Designing a minibinder against acireductone dioxygenase

The target is acireductone dioxygenase from Acidiphilium cryptum.

Target sequence: MSTLRIFDDANPDAPLVATSDAARMAAELKSIGVRFERWESPVAIAADASPEEILEAYRPYLDRLMGETGAGSADVIKMTPDHPQAGTLREKFLNEHIHTEDEVRFFVRGSGHFVMHLDGKVYDAYCTEGDLISVPANTRHWFDAGSTPDFIALRIFTDTSGWVAHFTGDQISARFPVAA

Starting binder: MVKLKYSKKLNAYVLTIGPGMAIAIFDKDEKESKSEQSRLRANVAALDYEGFAESKEELKEIYEIGKKILEKYKDLPGIEEFKKKLEKLKKEIQ

Here is the predicted structure of the unmutated complex.
């Protein structure tokens, strides 16, 4: 079940807010310009579906999201615990960065922490299957799927330049590791 | 393994990077989706995704695709920015 924890960025040990209530999560995230929704019933996909097959299966979702945002591109990331480069890719996602375009992320399967850092706070949005999160351009963030990443997520940026990550150089994600 | 191809099912150029990633580049309408400009935009996206390559071999594959694009479409609008990104990638695979 998806959850939201909000911290003072100086205090990773005690959240200011901890909730699994969808309405509360949506309200807290909306206050910082972040859209959060729980969508119904993802399309079933085969366990061995290729990334291209996943894009094909989710085309109606992509069409809806691209229609809402005006975006012309989408990607899918599939990570499994036995992925040969899981550790390296995890480290790349853990680096705090921004994108110059709005980012939409939809969780097809599995889970991960979409973590945002602004105004002296850290917003840890634990997302699960069927969750949609949309983050404004220039929001500092990282993604942490834990030590054994197991997820499939779609991403949409309003322009392809948005896929370029601009790393802040801040090691803050090491101070906010996800708990099991 | 990196592959860039046009997908009829998606009506989009699709870049695949290893077993875990695919990127589809859609345009406003069907004619633009098949255009050489759309193909160039897909290759720009590929260069921006080079940080997700799982190996030096995959980085080189992205580079070789980009070289072919540069050689074939040297007069397309936007090609100078593409060339700059390709030169950046070349330095990283040295």
């Amino acid at each position: 079940m998806s959850t939201l924890r909000i911290f003072d960025d100086a205090n990773p040990d005690a959240p200011l807010v901890a909730t699994s209530d969808a309405a509360r999560m949506a309200a807290e995230l909306k206050s910082i310009g972040v859209r959060f929704e729980r969508w119904e019933s993802p399309v079933a996909i085969a366990a061995d579906a290729s990334p291209e097959e996943i894009l094909e299966a989710y085309r109606p979702y992509l069409d809806r999201l691209m229609g809402e945002t005006g975006a012309g591109s989408a990607d899918v990331i599939k990570m499994t615990p036995d992925h040969p480069q899981a550790g390296t890719l995890r480290e790349k996602f853990l680096n705090e960065h921004i994108h110059t375009e709005d980012e939409v992320r939809f969780f097809v399967r599995g889970s991960g922490h979409f973590v945002m850092h602004l105004d002296g706070k850290v917003y840890d949005a634990y997302c699960t299957e069927g969750d949609l999160i949309s983050v404004p351009a220039n929001t500092r963030h990282w993604f942490d799927a834990g030590s054994t990443p197991d997820f499939i997520a779609l991403r949409i940026f309003t322009d392809t330049s948005g896929w370029v990550a601009h790393f802040t150089g801040d090691q803050i994600s090491a101070r906010f590791p996800v708990a099991a | 393994m990196v592959k860039l191809k046009y997908s009829k099912k998606l009506n989009a150029y699709v870049l695949t990077i290893g077993p875990g990633m695919a990127i589809a580049i859609f345009d406003k309408d069907e004619k633009e989706s098949k255009s050489e400009q759309s193909r160039l935009r897909a290759n720009v996206a590929a260069l921006d995704y080079e940080g997700f390559a799982e190996s030096k071999e995959e980085l080189k594959e992205i580079y070789e695709i980009g070289k072919k694009i540069l050689e074939k479409y040297k007069d397309l609008p936007g090609i100078e920015e593409f060339k700059k990104k390709l030169e950046k990638l070349k330095k990283e695979i040295q």

All structures and changes in binding here come from computation, not experiment.

Problem: Binder loop residue Leu10 rests against target Leu55 and Glu56, and its backbone hydrogen-bonds to target Arg59. What does Leu10Lys do to binding?

Solution: It greatly weakens predicted binding, so the parent, the best design so far, stays. The mutant cannot be placed reliably on the target. Perhaps charged lysine is a poor substitute beside the target's nonpolar Leu55.

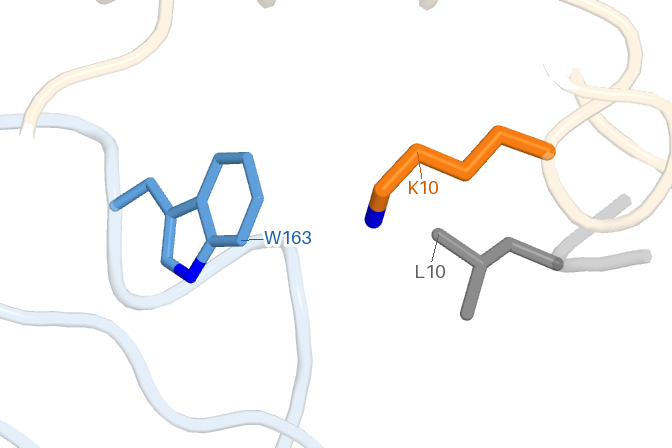
Leu10Lys with target Trp163, the parent overlaid on the new pose (old side chain gray, new orange, target residues blue). Dashes in these pictures mark polar contacts in a single prediction; some don't hold up in repeat predictions, and the text doesn't count them.

Problem: Binder Met21, in strand 3, grazes target Pro51, Val76 and Ile77, while loop residue Ser55 has no lasting target contact. In what direction, if any, would Met21Ile with Ser55Thr move binding?

Solution: Predicted binding stays put, and neither replacement is kept. Ile21 grazes the same residues and Thr55 remains off the interface, so these conservative swaps probably alter little.

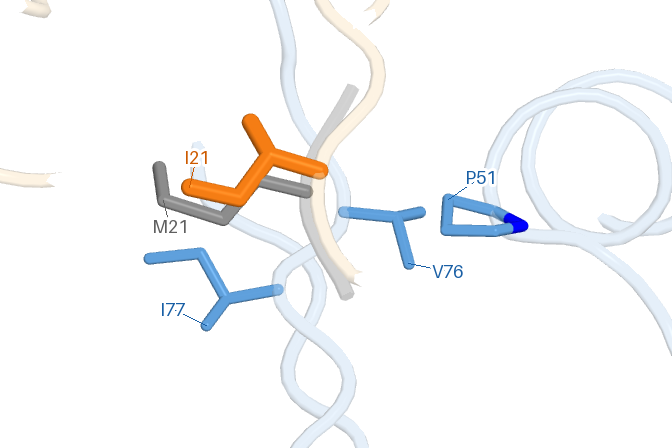
Met21Ile with target Pro51, Val76 and Ile77.

Problem: Leu10Tyr puts an aromatic ring where the binder's leucine meets target Leu55, Glu56 and Arg59. Is this mutant worse at binding than the parent?

Solution: No, it is predicted to be about equivalent, and the parent stays. The binder sits differently, with Tyr10 against target Glu52 and Glu56 and hydrogen-bonded to the latter. These contacts may offset the loss of those with Leu55 and Arg59.

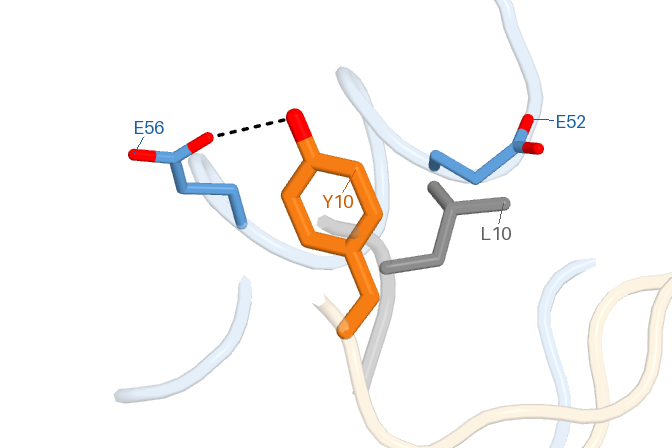
Leu10Tyr with target Glu52 and Glu56, the parent overlaid on the new pose.

Problem: Binder Ile25, in strand 3, only brushes target Gly72, Ser73 and Thr160. Does Ile25Gln favour or disfavour binding?

Solution: It strongly disfavours predicted binding and is dropped. No dependable bound arrangement emerges. Such light contacts hardly explain the loss, though branched, nonpolar isoleucine may help hold the strand in shape.

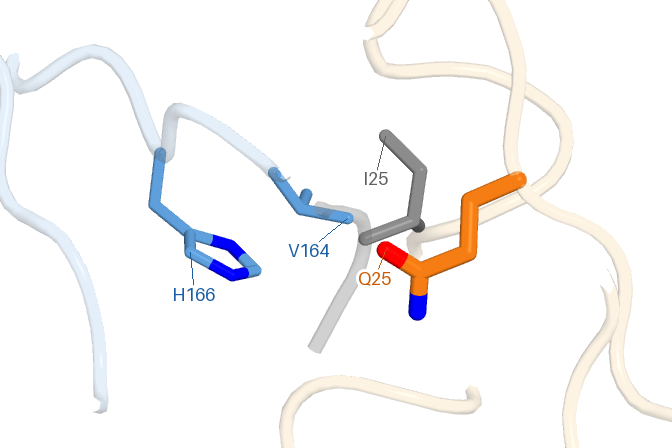
Ile25Gln with target Val164 and His166, the parent overlaid on the new pose.

Problem: Consider Leu10Lys, Phe26Leu and Leu76Asp, all in binder loops. Leu10 meets target Leu55, Glu56 and Arg59; Phe26 lies against target Arg59, Met66 and Gly72, sharing a backbone hydrogen bond with Gly72; Leu76 has no stable contact. Do they raise, lower or preserve binding?

Solution: They probably lower predicted binding, and the parent stays. In an altered pose, Lys10 forms a salt bridge with target Glu56, Leu26 bonds to the backbone of target Ala74, and Asp76 skims target Thr160. The shifted backbone pairing may be costly, but no single replacement can be blamed.

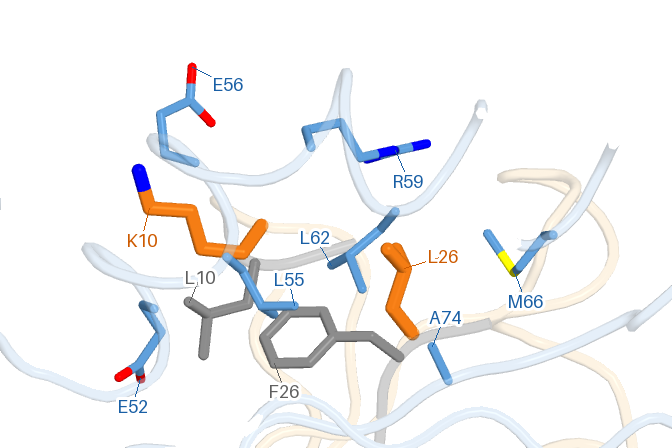
Phe26Leu and Leu10Lys with target Glu52, Leu55, Glu56, Arg59 and Ala74, the parent overlaid on the new pose.

Problem: Binder Gly20, in strand 3, shares a backbone hydrogen bond with target Lys78. Val44 in helix 1 and loop residue Ala53 lack steady target contacts. Do Gly20Asn, Val44Leu and Ala53Pro push affinity up or down?

Solution: Up, as modelled, and this mutant becomes the parent. Asn20 keeps the backbone bond and adds hydrogen bonds to the target's Lys78 backbone and His83. Binder Glu54 trades His83 for a salt bridge with target Lys92. The new amide plausibly secures the strand's end, although its effect is not isolated.

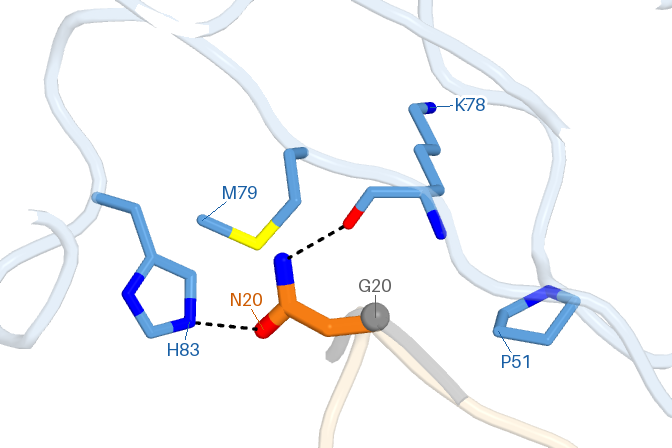
Gly20Asn with target Pro51, Lys78, Met79 and His83.

Problem: Binder Leu10 still lies against target Leu55 and Glu56, with its backbone bonded to Arg59. What does Leu10Phe do to binding?

Solution: It weakens predicted binding, so leucine stays. Phe10 keeps the same partners, leaving the loss unexplained by contacts. The rigid ring may simply fit this target helix less well.

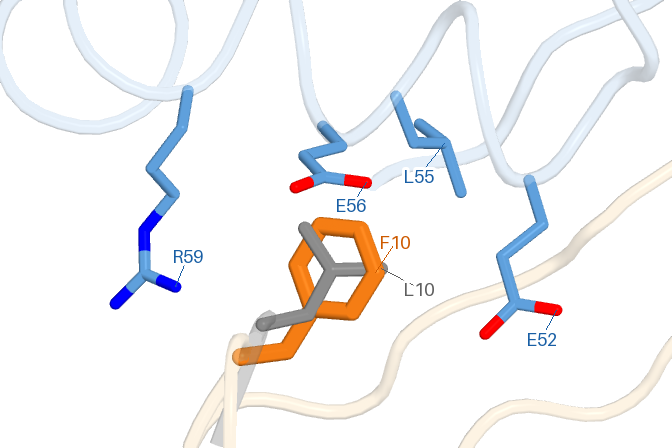
Leu10Phe with target Glu52, Leu55, Glu56 and Arg59.

Problem: Binder Met21 lightly touches target Pro51, Val76 and Ile77, and Asn43 in helix 1 has no persistent contact. Which way, if any, would Met21Ile with Asn43Ala move binding?

Solution: Upward, by prediction, and both are carried forward. Ile21 makes only glancing contact and Ala43 nothing steady, but binder Ala22 now meets target Glu52 and Leu55. Since Met21Ile appeared in a neutral mutant earlier, alanine's preference for helices may matter, though that comparison involves a different parent.

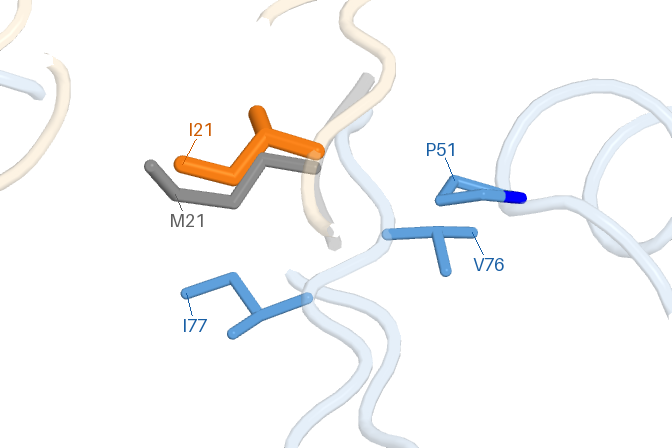
Met21Ile with target Pro51, Val76 and Ile77.

Problem: Binder loop residue Pro19 just reaches target Pro51, while Arg41 in helix 1 has no regular target partner. Is the mutant with Pro19Leu and Arg41Tyr worse at binding than the parent?

Solution: Yes, it is predicted to be far worse and is discarded. Its position on the target is uncertain. Losing proline may loosen the turn into strand 3, but Arg41Tyr could also be responsible.

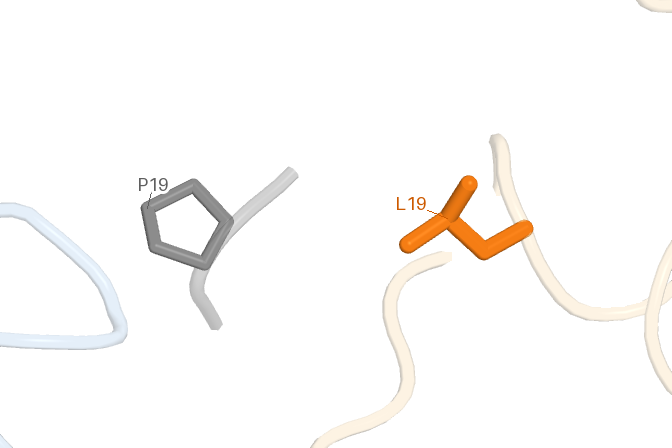
Pro19Leu, the parent overlaid on the new pose, with no target residue near enough to draw.

Problem: Binder Ala24, in strand 3, pairs with the backbone of target Ala74, and loop residue Glu50 leans on target Val164. Do Ala24Gly and Glu50Trp favour or disfavour binding?

Solution: They are predicted to do neither, and the parent stays. Gly24 keeps the pairing, while Trp50 contacts target Phe93, His97, Arg155 and Ala165 and bonds to the Trp163 backbone. Glycine's flexibility might cancel a gain from the large ring.

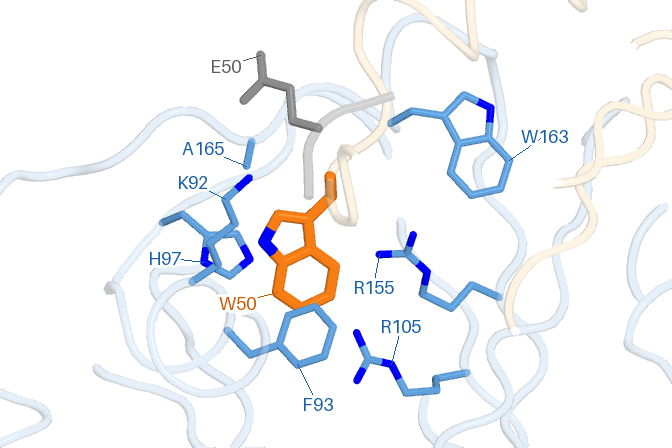
Glu50Trp with target Phe93, His97, Arg155, Trp163 and Ala165.

Problem: Consider Ala46Gly, at a position in binder helix 1 without steady target contact. Does it raise, lower or preserve binding?

Solution: It preserves computed binding and is not adopted. Gly46 also stays off the interface, and the helix apparently tolerates losing a methyl group.

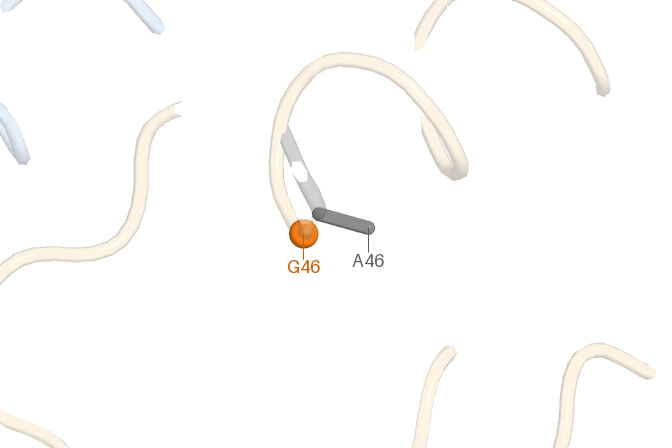
Ala46Gly, with no target residue near enough to draw.

Problem: Binder Ile21 brushes target Pro51 and Val76, and loop residue Phe52 sits against target Leu89 and Phe93. Would you expect Ile21Tyr with Phe52Ile to push affinity up or down?

Solution: Neither, the prediction suggests, so the parent stays. Tyr21 hydrogen-bonds to target Asp75 and touches Ile77, while Ile52 meets target Ile77 and Leu89 but not Phe93. Gains and losses may balance.

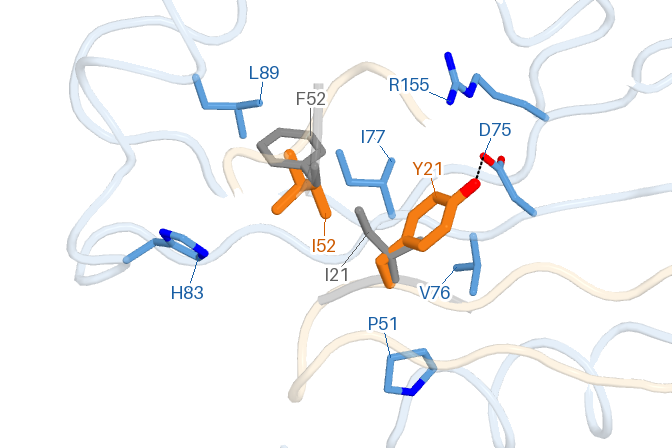
Phe52Ile and Ile21Tyr with target Asp75, Ile77 and Leu89.

Problem: Binder Pro19 skims target Pro51, and Asp48 in helix 1 rests on target Val164. What do Pro19Tyr and Asp48Phe do to binding?

Solution: They weaken modelled binding and are dropped. Tyr19 hydrogen-bonds to the backbone of the target's Asp48 and Ser50, and binder Phe48 still meets Val164. However, binder Ile23 and Phe26 lose their packing against target Asp75 and Gly72, respectively, suggesting a less well seated strand.

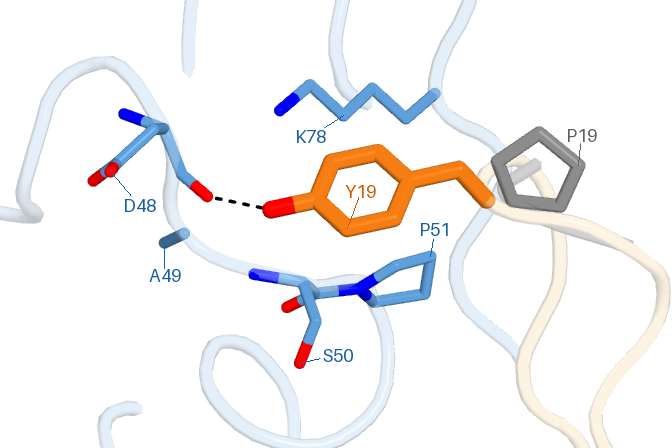
Pro19Tyr with target Asp48, Ala49, Ser50 and Pro51.

Problem: In the binder's loops, Pro19 grazes target Pro51, and Gly51 grazes target Leu89 and Lys92. Does the mutant with Pro19Phe and Gly51Gln bind worse than the parent?

Solution: Yes, far worse by prediction, and the parent stays. No convincing complex emerges. Proline restricts the backbone and glycine permits unusual bends, so either replacement could distort a loop.

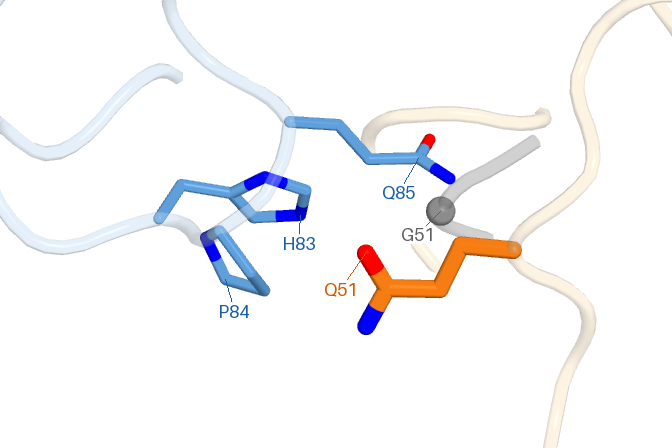
Gly51Gln with target His83, Pro84 and Gln85, the parent overlaid on the new pose.

Problem: Binder Ile23, in strand 3, lies against target Asp75 and Trp163. Does Ile23Phe favour or disfavour binding?

Solution: It favours predicted binding and gives the new parent. Phe23 keeps both partners and adds target Ser73, while binder Glu50 gains hydrogen bonds to the backbone of target Trp163 and Ala165. The broader ring probably fills the space beside Trp163 more completely.

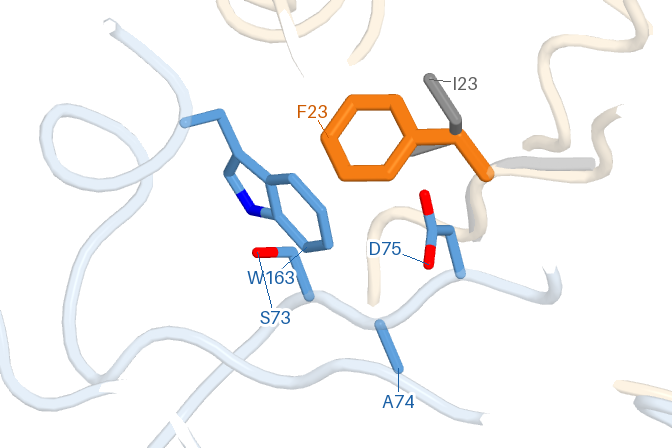
Ile23Phe with target Ser73, Ala74, Asp75 and Trp163.

Problem: Consider Phe23Leu with Phe26Pro. Binder Phe23 covers target Ser73, Asp75 and Trp163, while Phe26 touches target Met66 and pairs with the Gly72 backbone. Is binding raised, lowered or preserved?

Solution: Predicted binding is sharply lowered, and neither is kept. Leu23 loses Ser73, and Pro26 loses Met66 and the bond to Gly72, consistent with proline's lack of an amide hydrogen. Binder Glu50 also loses its bonds to target Trp163 and Ala165. Both replacements may contribute.

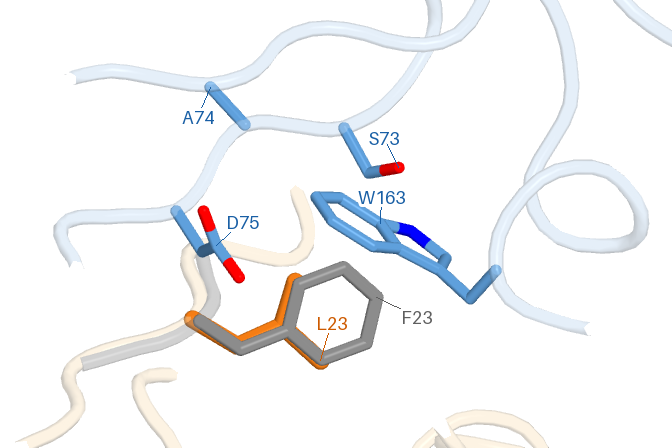
Phe23Leu with target Ser73, Ala74, Asp75 and Trp163.

The best design overall carries Gly20Asn, Met21Ile, Ile23Phe, Asn43Ala, Val44Leu and Ala53Pro. It is predicted to bind far better than the start, with a confidently modelled interface.

Final binder: MVKLKYSKKLNAYVLTIGPNIAFAIFDKDEKESKSEQSRLRAALAALDYEGFPESKEELKEIYEIGKKILEKYKDLPGIEEFKKKLEKLKKEIQ

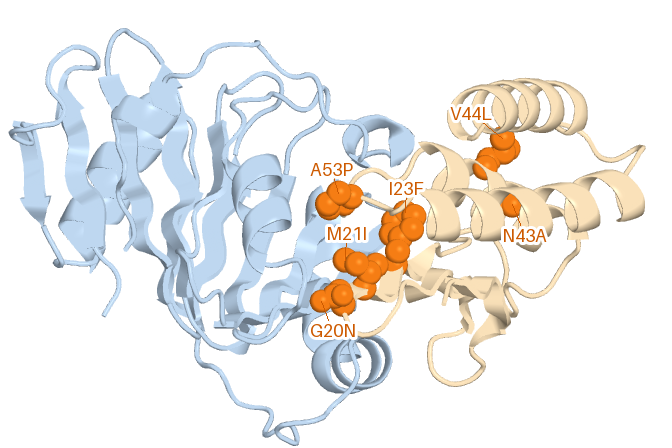
The final complex, target pale blue and binder pale orange, with side chains that differ from the start as orange spheres.

The predictions favour a binder whose strand 3 and adjoining loop pair with the target's backbone, joining binder positions 20, 22, 24 and 26 to target Lys78, Val76, Ala74 and Gly72. The clearest side-chain gain is aromatic Phe23 beside target Trp163. The favoured design also offers polar Asn20 to target His83, small Ala22 to target Pro51, Glu52 and Leu55, and Phe26 to target Met66.

On one flank, binder Leu10 suits target Leu55, and no tested replacement improves on it. On the other, binder Tyr49, never varied, hydrogen-bonds to target Asp75 and Arg155, while nonpolar Phe52 and Pro53 cover the patch around target Leu89.

The predictions argue against lysine or phenylalanine at binder position 10 and glutamine at 25. Less certainly, because these came in combinations, they discourage replacing Pro19 or Gly51 and putting proline at 26. Extra contacts alone do not ensure better predicted binding; side chains appear to help most when they fit without disturbing the backbone pairing.